The target is a DUF2867 domain-containing protein from an Actinomycetes bacterium.

Target sequence: MRSLLAEVLPRFDASEVHDVWVPAPPEVVFAAVKEVTLREVRLLLPLMALRGLPRLLARRPGFRPARSAPVLDAFLDVGFVLLGERPGAEIAVGTVGRFWRLAGNEPAALRTREDFVTFAEPGYAKAAMAFVVRPEQGGSRVVTETRVVGTSPDATRAFLRYWRAIRLGSGAIRRSWLAAIRRRAVRTR

Starting minibinder: LSRKERLMPFVLSLYAFYYHFEYAIYVKDNRDRGGEEAAERAREEAVRDFFIVFRLLRRFFDRLR

Backbone model:
Amino acid sequence: MRSLLAEVLPRFDASEVHDVWVPAPPEVVFAAVKEVTLREVRLLLPLMALRGLPRLLARRPGFRPARSAPVLDAFLDVGFVLLGERPGAEIAVGTVGRFWRLAGNEPAALRTREDFVTFAEPGYAKAAMAFVVRPEQGGSRVVTETRVVGTSPDATRAFLRYWRAIRLGSGAIRRSWLAAIRRRAVRTR
Amino acid sequence: LSRKERLMPFVLSLYAFYYHFEYAIYVKDNRDRGGEEAAERAREEAVRDFFIVFRLLRRFFDRLR
């Protein structure tokens, strides 16, 4: 069976893979993938504080902190598209944007998996991210993979420059996310 | 390079990646509350605040040297 990422984004310019073993049944772990909240991803807490600091120093009204909703729901709310789900096993989301920009980098207005797959306007990057849960040695393995492809050579170059600048931070956040999934699954097993 | 000197690029990378995700949430929240005019103000504010945080982090790491 092909992975969801192989179906929707078989060719890519960059990828990032992380995994964690979880001592819990796959169905519990997959529920944790779907339910883990931004608040539970511990590395995000100091980042949220830093994001609010300019307002505090300038005595402006405070920024409301992270959503208590699941991380994946927050992605969908801001314009990521559900690319597919195999219940208990796999879920993938995707987006199109110009991620290397400081402004105007929010998701393009896409509604469906087909909108994502057929998107070909030059000057963008298409990103797809999946979580796969499988049985392993009395527990489960969670694998998360992200693939990115530029829609034109200049977009690929811009994205790869940005990627080199942020890949270590991206990796740290994704590992914190997997750790939050593990903690939640263990708590609810 | 010292561990402190390697830490600054890592922390900046971490914040830059987080900024991108949070930017989308912040802009959408403001658009939902006050339409496209509010969204545009949110974009401008986010960019300004990004540079403020970036400079604060650089100053912090300069002090550790």
């Amino acid at each position: 069976m092909r992975s969801l990422l192989a179906e929707v984004l078989p060719r890519f310019d960059a990828s990032e893979v992380h995994d964690v073993w979880v001592p819990a049944p796959p169905e519990v772990v997959f529920a944790a993938v779907k339910e883990v909240t931004l608040r539970e991803v511990r590395l995000l807490l100091p980042l949220m504080a830093l994001r609010g600091l300019p307002r505090l120093l300038a005595r402006r009204p405070g920024f409301r902190p992270a959503r208590s909703a699941p991380v994946l729901d927050a992605f969908l709310d801001v314009g990521f598209v559900l690319l597919g789900e195999r219940p208990g096993a796999e879920i993938a989301v995707g987006t199109v944007g110009r991620f290397w920009r400081l402004a105007g980098n929010e998701p393009a207005a896409l509604r469906t998996r087909e909108d994502f797959v057929t998107f070909a306007e030059p000057g963008y990057a298409k990103a797809a991210m999946a979580f796969v849960v499988r049985p392993e040695q009395g527990g489960s393995r969670v694998v998360t993979e992200t693939r990115v492809v530029g829609t034109s050579p200049d977009a690929t170059r811009a994205f790869l420059r940005y990627w080199r600048a942020i890949r270590l931070g991206s990796g740290a956040i994704r590992r914190s996310w997997l750790a939050a999934i593990r903690r939640r699954a263990v708590r609810t097993r | 390079l010292s561990r402190k000197e390697r830490l600054m690029p890592f922390v900046l990378s971490l914040y830059a990646f987080y900024y991108h995700f949070e930017y989308a949430i912040y802009v959408k929240d403001n658009r939902d509350r006050g339409g496209e005019e509010a969204a545009e103000r949110a974009r401008e504010e986010a960019v300004r605040d990004f540079f403020i945080v970036f400079r604060l982090l650089r100053r912090f790491f300069d002090r550790l040297r």

Nothing here rests on measurement: every structure and every effect on binding is a prediction.

## Trial 1

With Ala46Arg + Arg48Asn, computed binding goes down sharply. Both positions lie on the binder's second helix. The change at 48 removes a positive charge near target Arg60, but the new Arg46 places one beside target Arg51 and Arg55, where alanine only grazed Arg51. Repulsion is a plausible cause, and the starting sequence remains the working design.

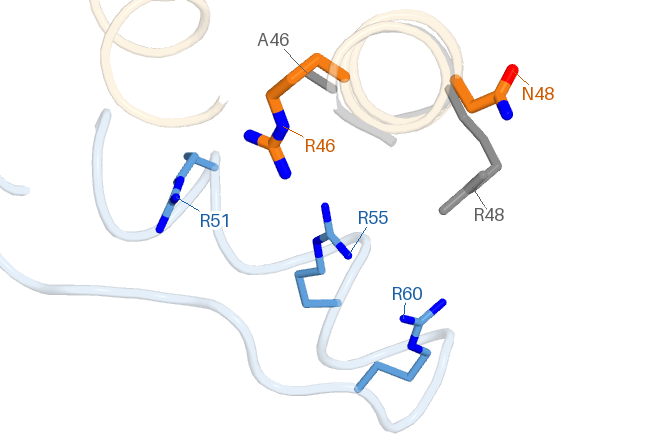
Ala46Arg + Arg48Asn near target Arg51, Arg55 and Arg60, with old side chains in gray, new ones in orange and target residues in blue. Throughout, dashed lines are the polar contacts of just the one model drawn; the text follows the consensus of the predictions, so the two can differ.

## Trial 2

Tyr18Phe + Leu56Gln scores below the working design and is dropped. On the binder's first helix, Phe18 keeps tyrosine's contacts with target Leu44, Leu47, Met48 and Arg51. On the second, Gln56 gives up leucine's contact with target Leu53. That lost hydrophobic contact may be the cost, though the missing hydroxyl at 18 could also matter.

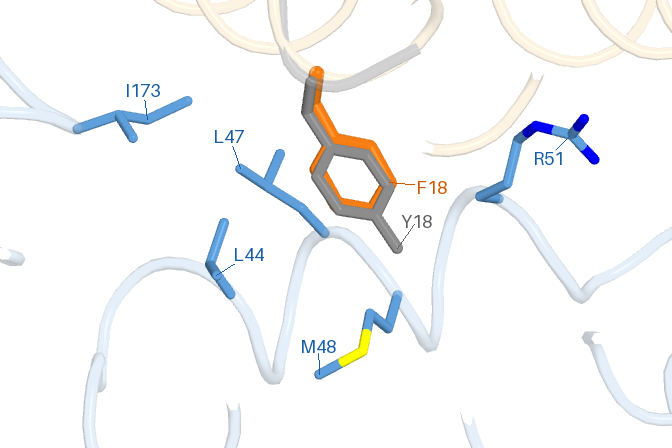
Tyr18Phe among target Leu44, Leu47, Met48 and Arg51.

## Trial 3

Predicted binding is stronger with Glu22Ala + Arg58Leu, which becomes the working design. Ala22 still touches target Arg51 but loses glutamate's salt bridge, and position 58 has no lasting target contact before or after. Binder Asp49 also loses its salt bridges, while binder Phe17 gains contact with target Gly169. These contacts do not readily explain the gain; alanine's preference for helices may contribute.

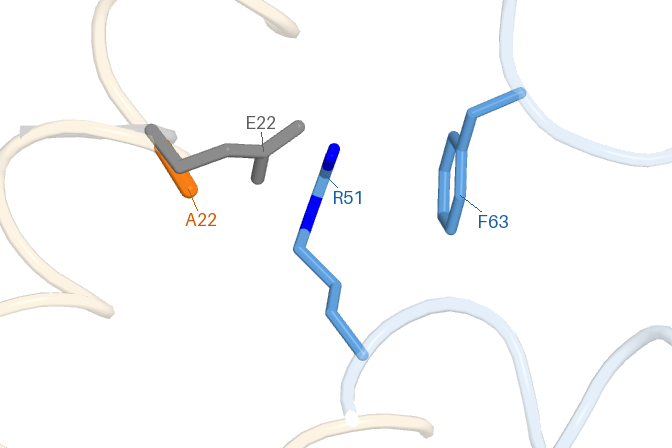
Glu22Ala beside target Arg51 and Phe63.

## Trial 4

Arg33Trp + Leu57Tyr scores far below the working design and is discarded. Trp33 removes a like charge near target Arg64 but finds no stable partner. Tyr57 loses leucine's contact with target Leu50, and neighboring binder Leu56 leaves target Leu53. The larger, more polar tyrosine may fit this hydrophobic patch poorly.

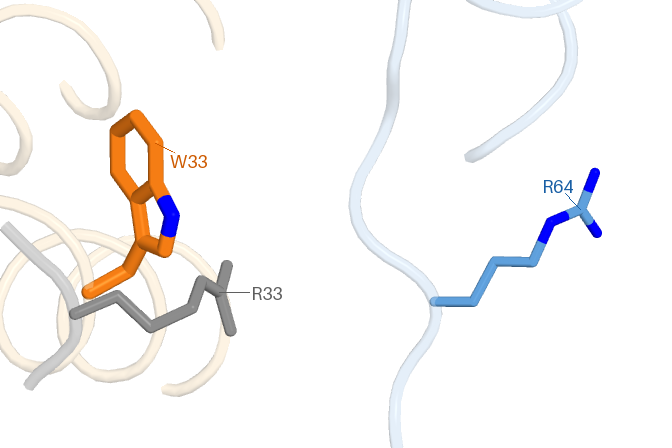
Arg33Trp near target Arg64.

## Trial 5

Ser13Trp + Tyr15Trp makes predicted binding much weaker and is not kept. Binder Ser13 had hydrogen-bonded to the target backbone at Ala165, Ile166 and Gly169, while binder Tyr15 lay against target Leu50 and Arg51. The mutant cannot be placed reliably on the target, so its contacts are unknown. Crowding by the bulky rings is one possibility.

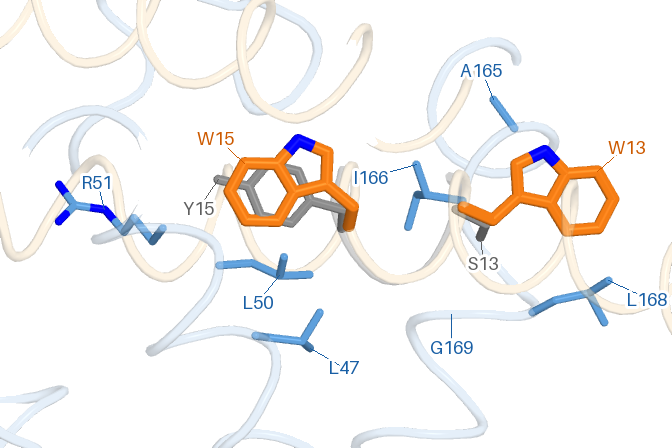
Ser13Trp + Tyr15Trp with target Leu50, Arg51, Ala165, Ile166 and Gly169.

## Trial 6

Computed binding goes down steeply for Phe17Ile + Arg33Glu, so the working design stands. Ile17 touches the same target residues as phenylalanine: Ile166, Gly169, Ser170 and Ile173. Glu33 makes no lasting contact, and binder Leu56 slips off target Leu53. The contacts explain little, although a branched side chain may cover the helix surface around Gly169 less well than a flat ring.

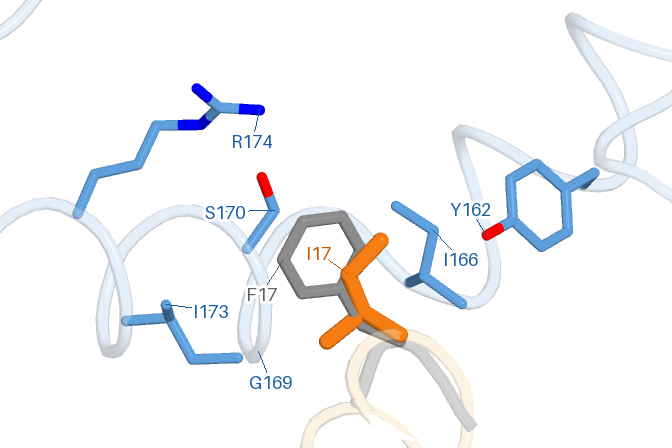
Phe17Ile against target Ile166, Gly169, Ser170 and Ile173.

## Trial 7

The pair Tyr18Glu + Leu57Phe scores well below the working design and is set aside. Glu18 forms a salt bridge with target Arg51 and still touches Leu47, but loses Leu44 and Met48. Phe57 retains target Leu50, though binder Leu56 again loses target Leu53. A charge pair seems a poor substitute for a ring in the largely hydrophobic site around position 18.

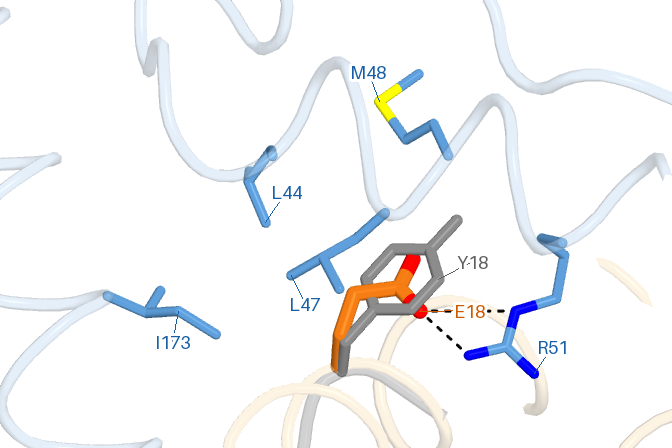
Tyr18Glu with target Leu44, Leu47, Met48 and Arg51.

## Trial 8

Predicted binding is much weaker after Tyr18Leu + Ile52Val, and neither mutation is retained. Leu18 keeps target Leu44 and Leu47 and gains Ile173, but no longer reaches Met48 or Arg51. The shorter Val52 loses target Pro54, and binder Tyr15 comes away from target Leu50 and Arg51. Hydrophobic character alone appears insufficient here without the original reach.

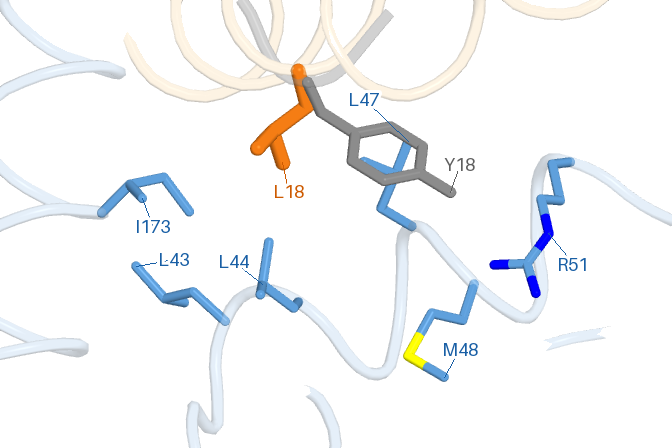
Tyr18Leu with target Leu44, Leu47, Met48, Arg51 and Ile173.

## Trial 9

With Phe21Tyr + Arg33Val, computed binding goes down, leaving the working design unchanged. Tyr21 stays against target Phe75 but loses Leu38, and binder Ala24 loses target Val78. Val33 removes the like charge near target Arg64 without adding a contact. The extra hydroxyl at 21 may be unwelcome among nonpolar neighbors.

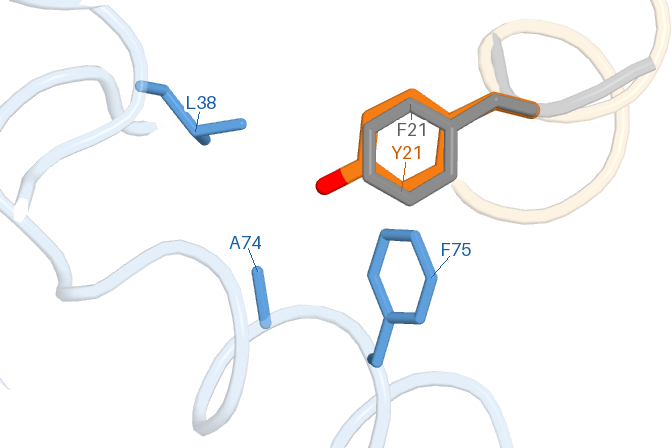
Phe21Tyr near target Leu38, Ala74 and Phe75.

## Trial 10

Ser13Phe + Arg33Glu scores below the working design and is not adopted. Phe13 rests against target Ala165 and Ile166 but cannot make serine's hydrogen bonds to the backbone, and binder Phe17 loses target Gly169. Glu33 does form a salt bridge with target Arg64 this time, which apparently fails to offset those losses.

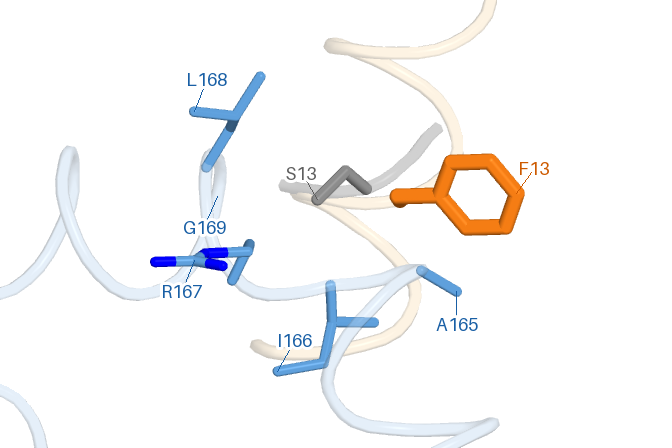
Ser13Phe beside target Ala165, Ile166 and Gly169.

## Trial 11

Arg43Lys + Leu57Ile leaves predicted binding about level, and the working design is retained. Lys43 preserves the salt bridge with target Glu106, and Ile57 preserves the contact with target Leu50. Both second-helix positions seem to tolerate a replacement of similar size and chemistry.

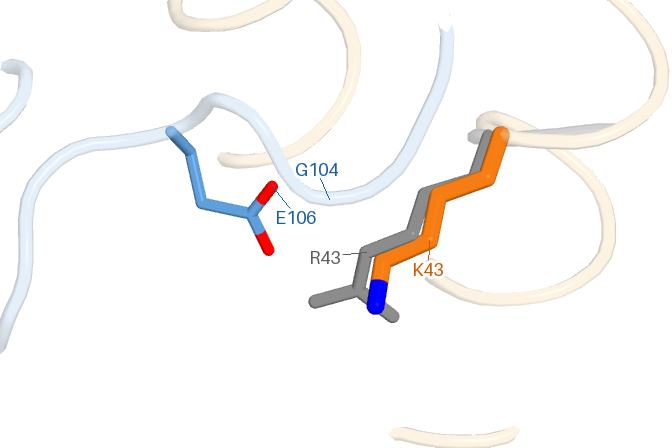
Arg43Lys near target Gly104 and Glu106.

## Trial 12

Computed binding goes down a long way with Ser13Tyr + Glu45Gln, which is discarded. Tyr13 trades serine's backbone hydrogen bonds for contact with target Ala165. Neutral Gln45 touches target Arg55 but loses the salt bridges to Arg55 and Arg60. Either loss could matter, and the result fits the earlier trials with rings at position 13.

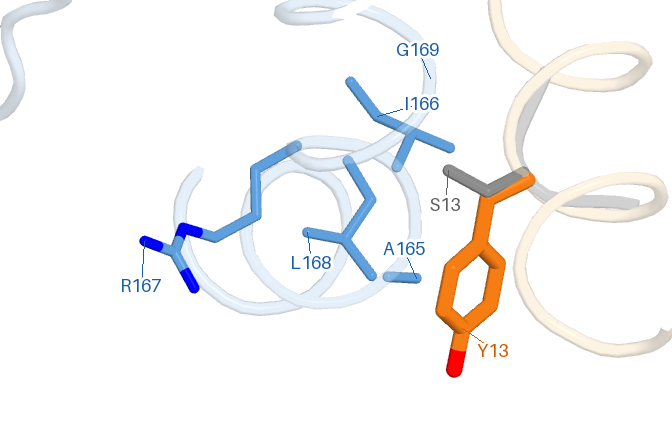
Ser13Tyr beside target Ala165, Ile166 and Gly169.

## Trial 13

Ala24Leu + Phe54Val scores above the working design and replaces it. Where alanine touched only target Val78, Leu24 also reaches the target's loop at Glu106 and Pro107. Position 54 has no lasting target contact in either form. Filling space at 24 is the likelier explanation, although the mutations are not tested separately.

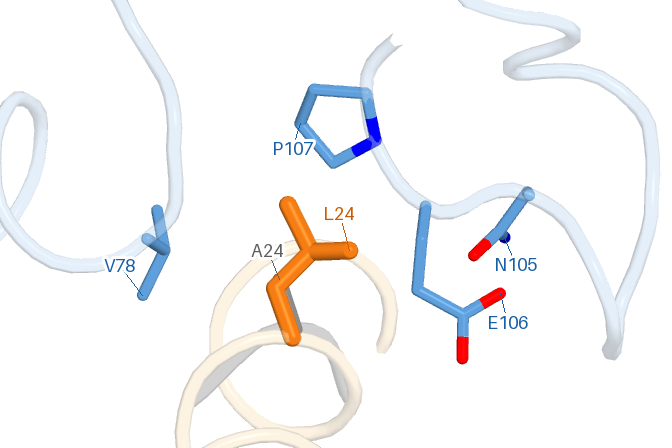
Ala24Leu with target Val78, Glu106 and Pro107.

## Trial 14

Predicted binding is weaker for Tyr15Val + Phe21Trp, so the pair is dropped. Trp21 keeps target Ala74 and Phe75 and adds Leu38. Val15, however, only brushes target Leu47 and Leu50, where tyrosine lay against Leu50 and Arg51. Binder Arg31 also loses its salt bridge with target Glu106. These losses may outweigh anything the larger ring offers.

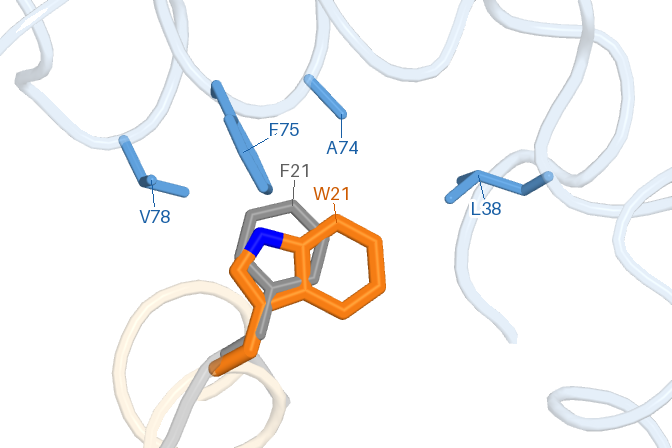
Phe21Trp among target Leu38, Ala74, Phe75 and Val78.

## Trial 15

With Tyr15Thr + Leu56Gln, computed binding goes down sharply, and the working design stays. Thr15 loses target Leu50 and Arg51 and merely grazes Leu47. Gln56 loses target Leu53 and Leu57. Each polar replacement withdraws from the same leucine-rich stretch of the target, which probably accounts for the drop.

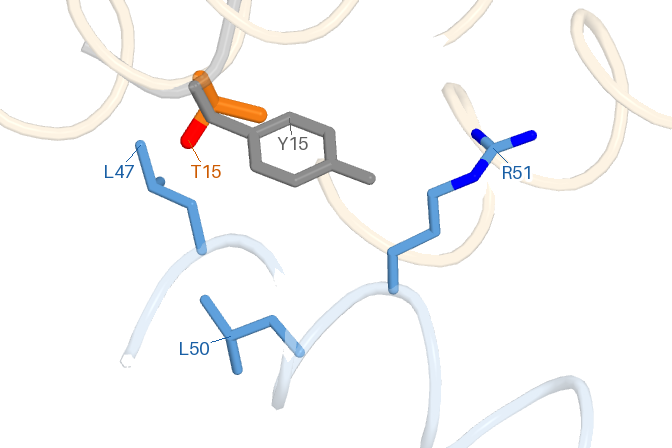
Tyr15Thr near target Leu47, Leu50 and Arg51.

## Trial 16

Tyr18Trp + Phe21Gln scores far below the working design and is not kept. Trp18 retains target Leu44, Leu47 and Met48 and hydrogen-bonds to the Leu47 backbone, but loses Arg51. Gln21 leaves target Ala74 and hardly meets Phe75, while binder Ile25 loses target Val78. A polar residue at 21 probably suits this nonpolar patch poorly, though tryptophan may share the cost.

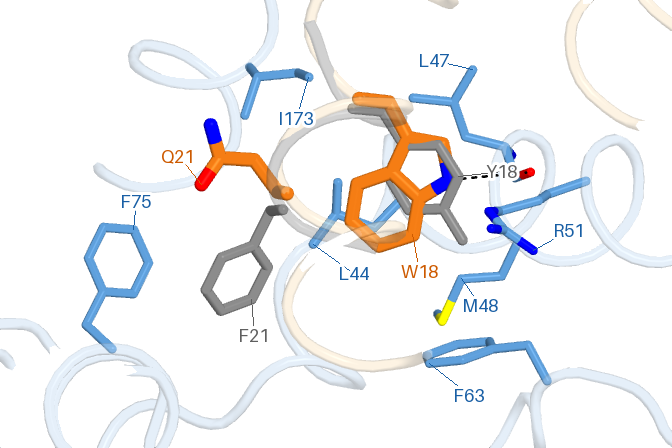
Tyr18Trp + Phe21Gln with target Leu44, Leu47, Met48, Arg51 and Phe75.

## What the predictions favor

The best design comes from trial 13 and carries Glu22Ala + Ala24Leu + Phe54Val + Arg58Leu. Its predicted binding is much stronger than the starting design's, and its interface is modelled with confidence.

Final sequence: LSRKERLMPFVLSLYAFYYHFAYLIYVKDNRDRGGEEAAERAREEAVRDFFIVVRLLLRFFDRLR

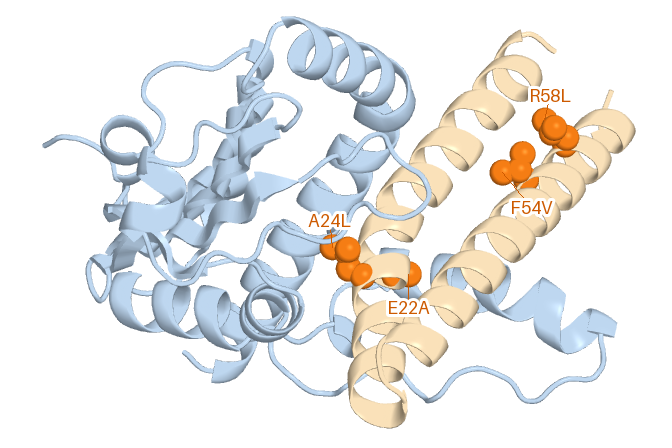
The final complex, with the target in pale blue, the binder in pale orange and side chains that differ from the start as orange spheres.

Because every trial changes a pair of residues, preferences at single positions are inferences. On the binder's first helix, the predictions favor a small hydrogen-bonding serine at 13, tyrosines at 15 and 18 along the target's Leu44 to Arg51 stretch, and phenylalanines at 17 and 21, facing target Gly169 and Phe75 respectively. Alanine suffices at 22, and leucine at 24 reaches from target Val78 to Pro107. Binder Phe10, Leu14, Tyr19 and Tyr23 also contribute contacts but are untested.

On the second helix, the predictions favor aliphatic side chains at 52, 56 and 57 against target Pro54, Leu53 and Leu50. They also favor arginine or lysine at 43 for target Glu106, and an acid at 45 for target Arg55 and Arg60.

The changes to avoid are rings at 13, small residues at 15, polar replacements in the hydrophobic patches, and added positive charge near target Arg51 and Arg55. New salt bridges do not appear to repay the loss of hydrophobic contacts or backbone hydrogen bonds.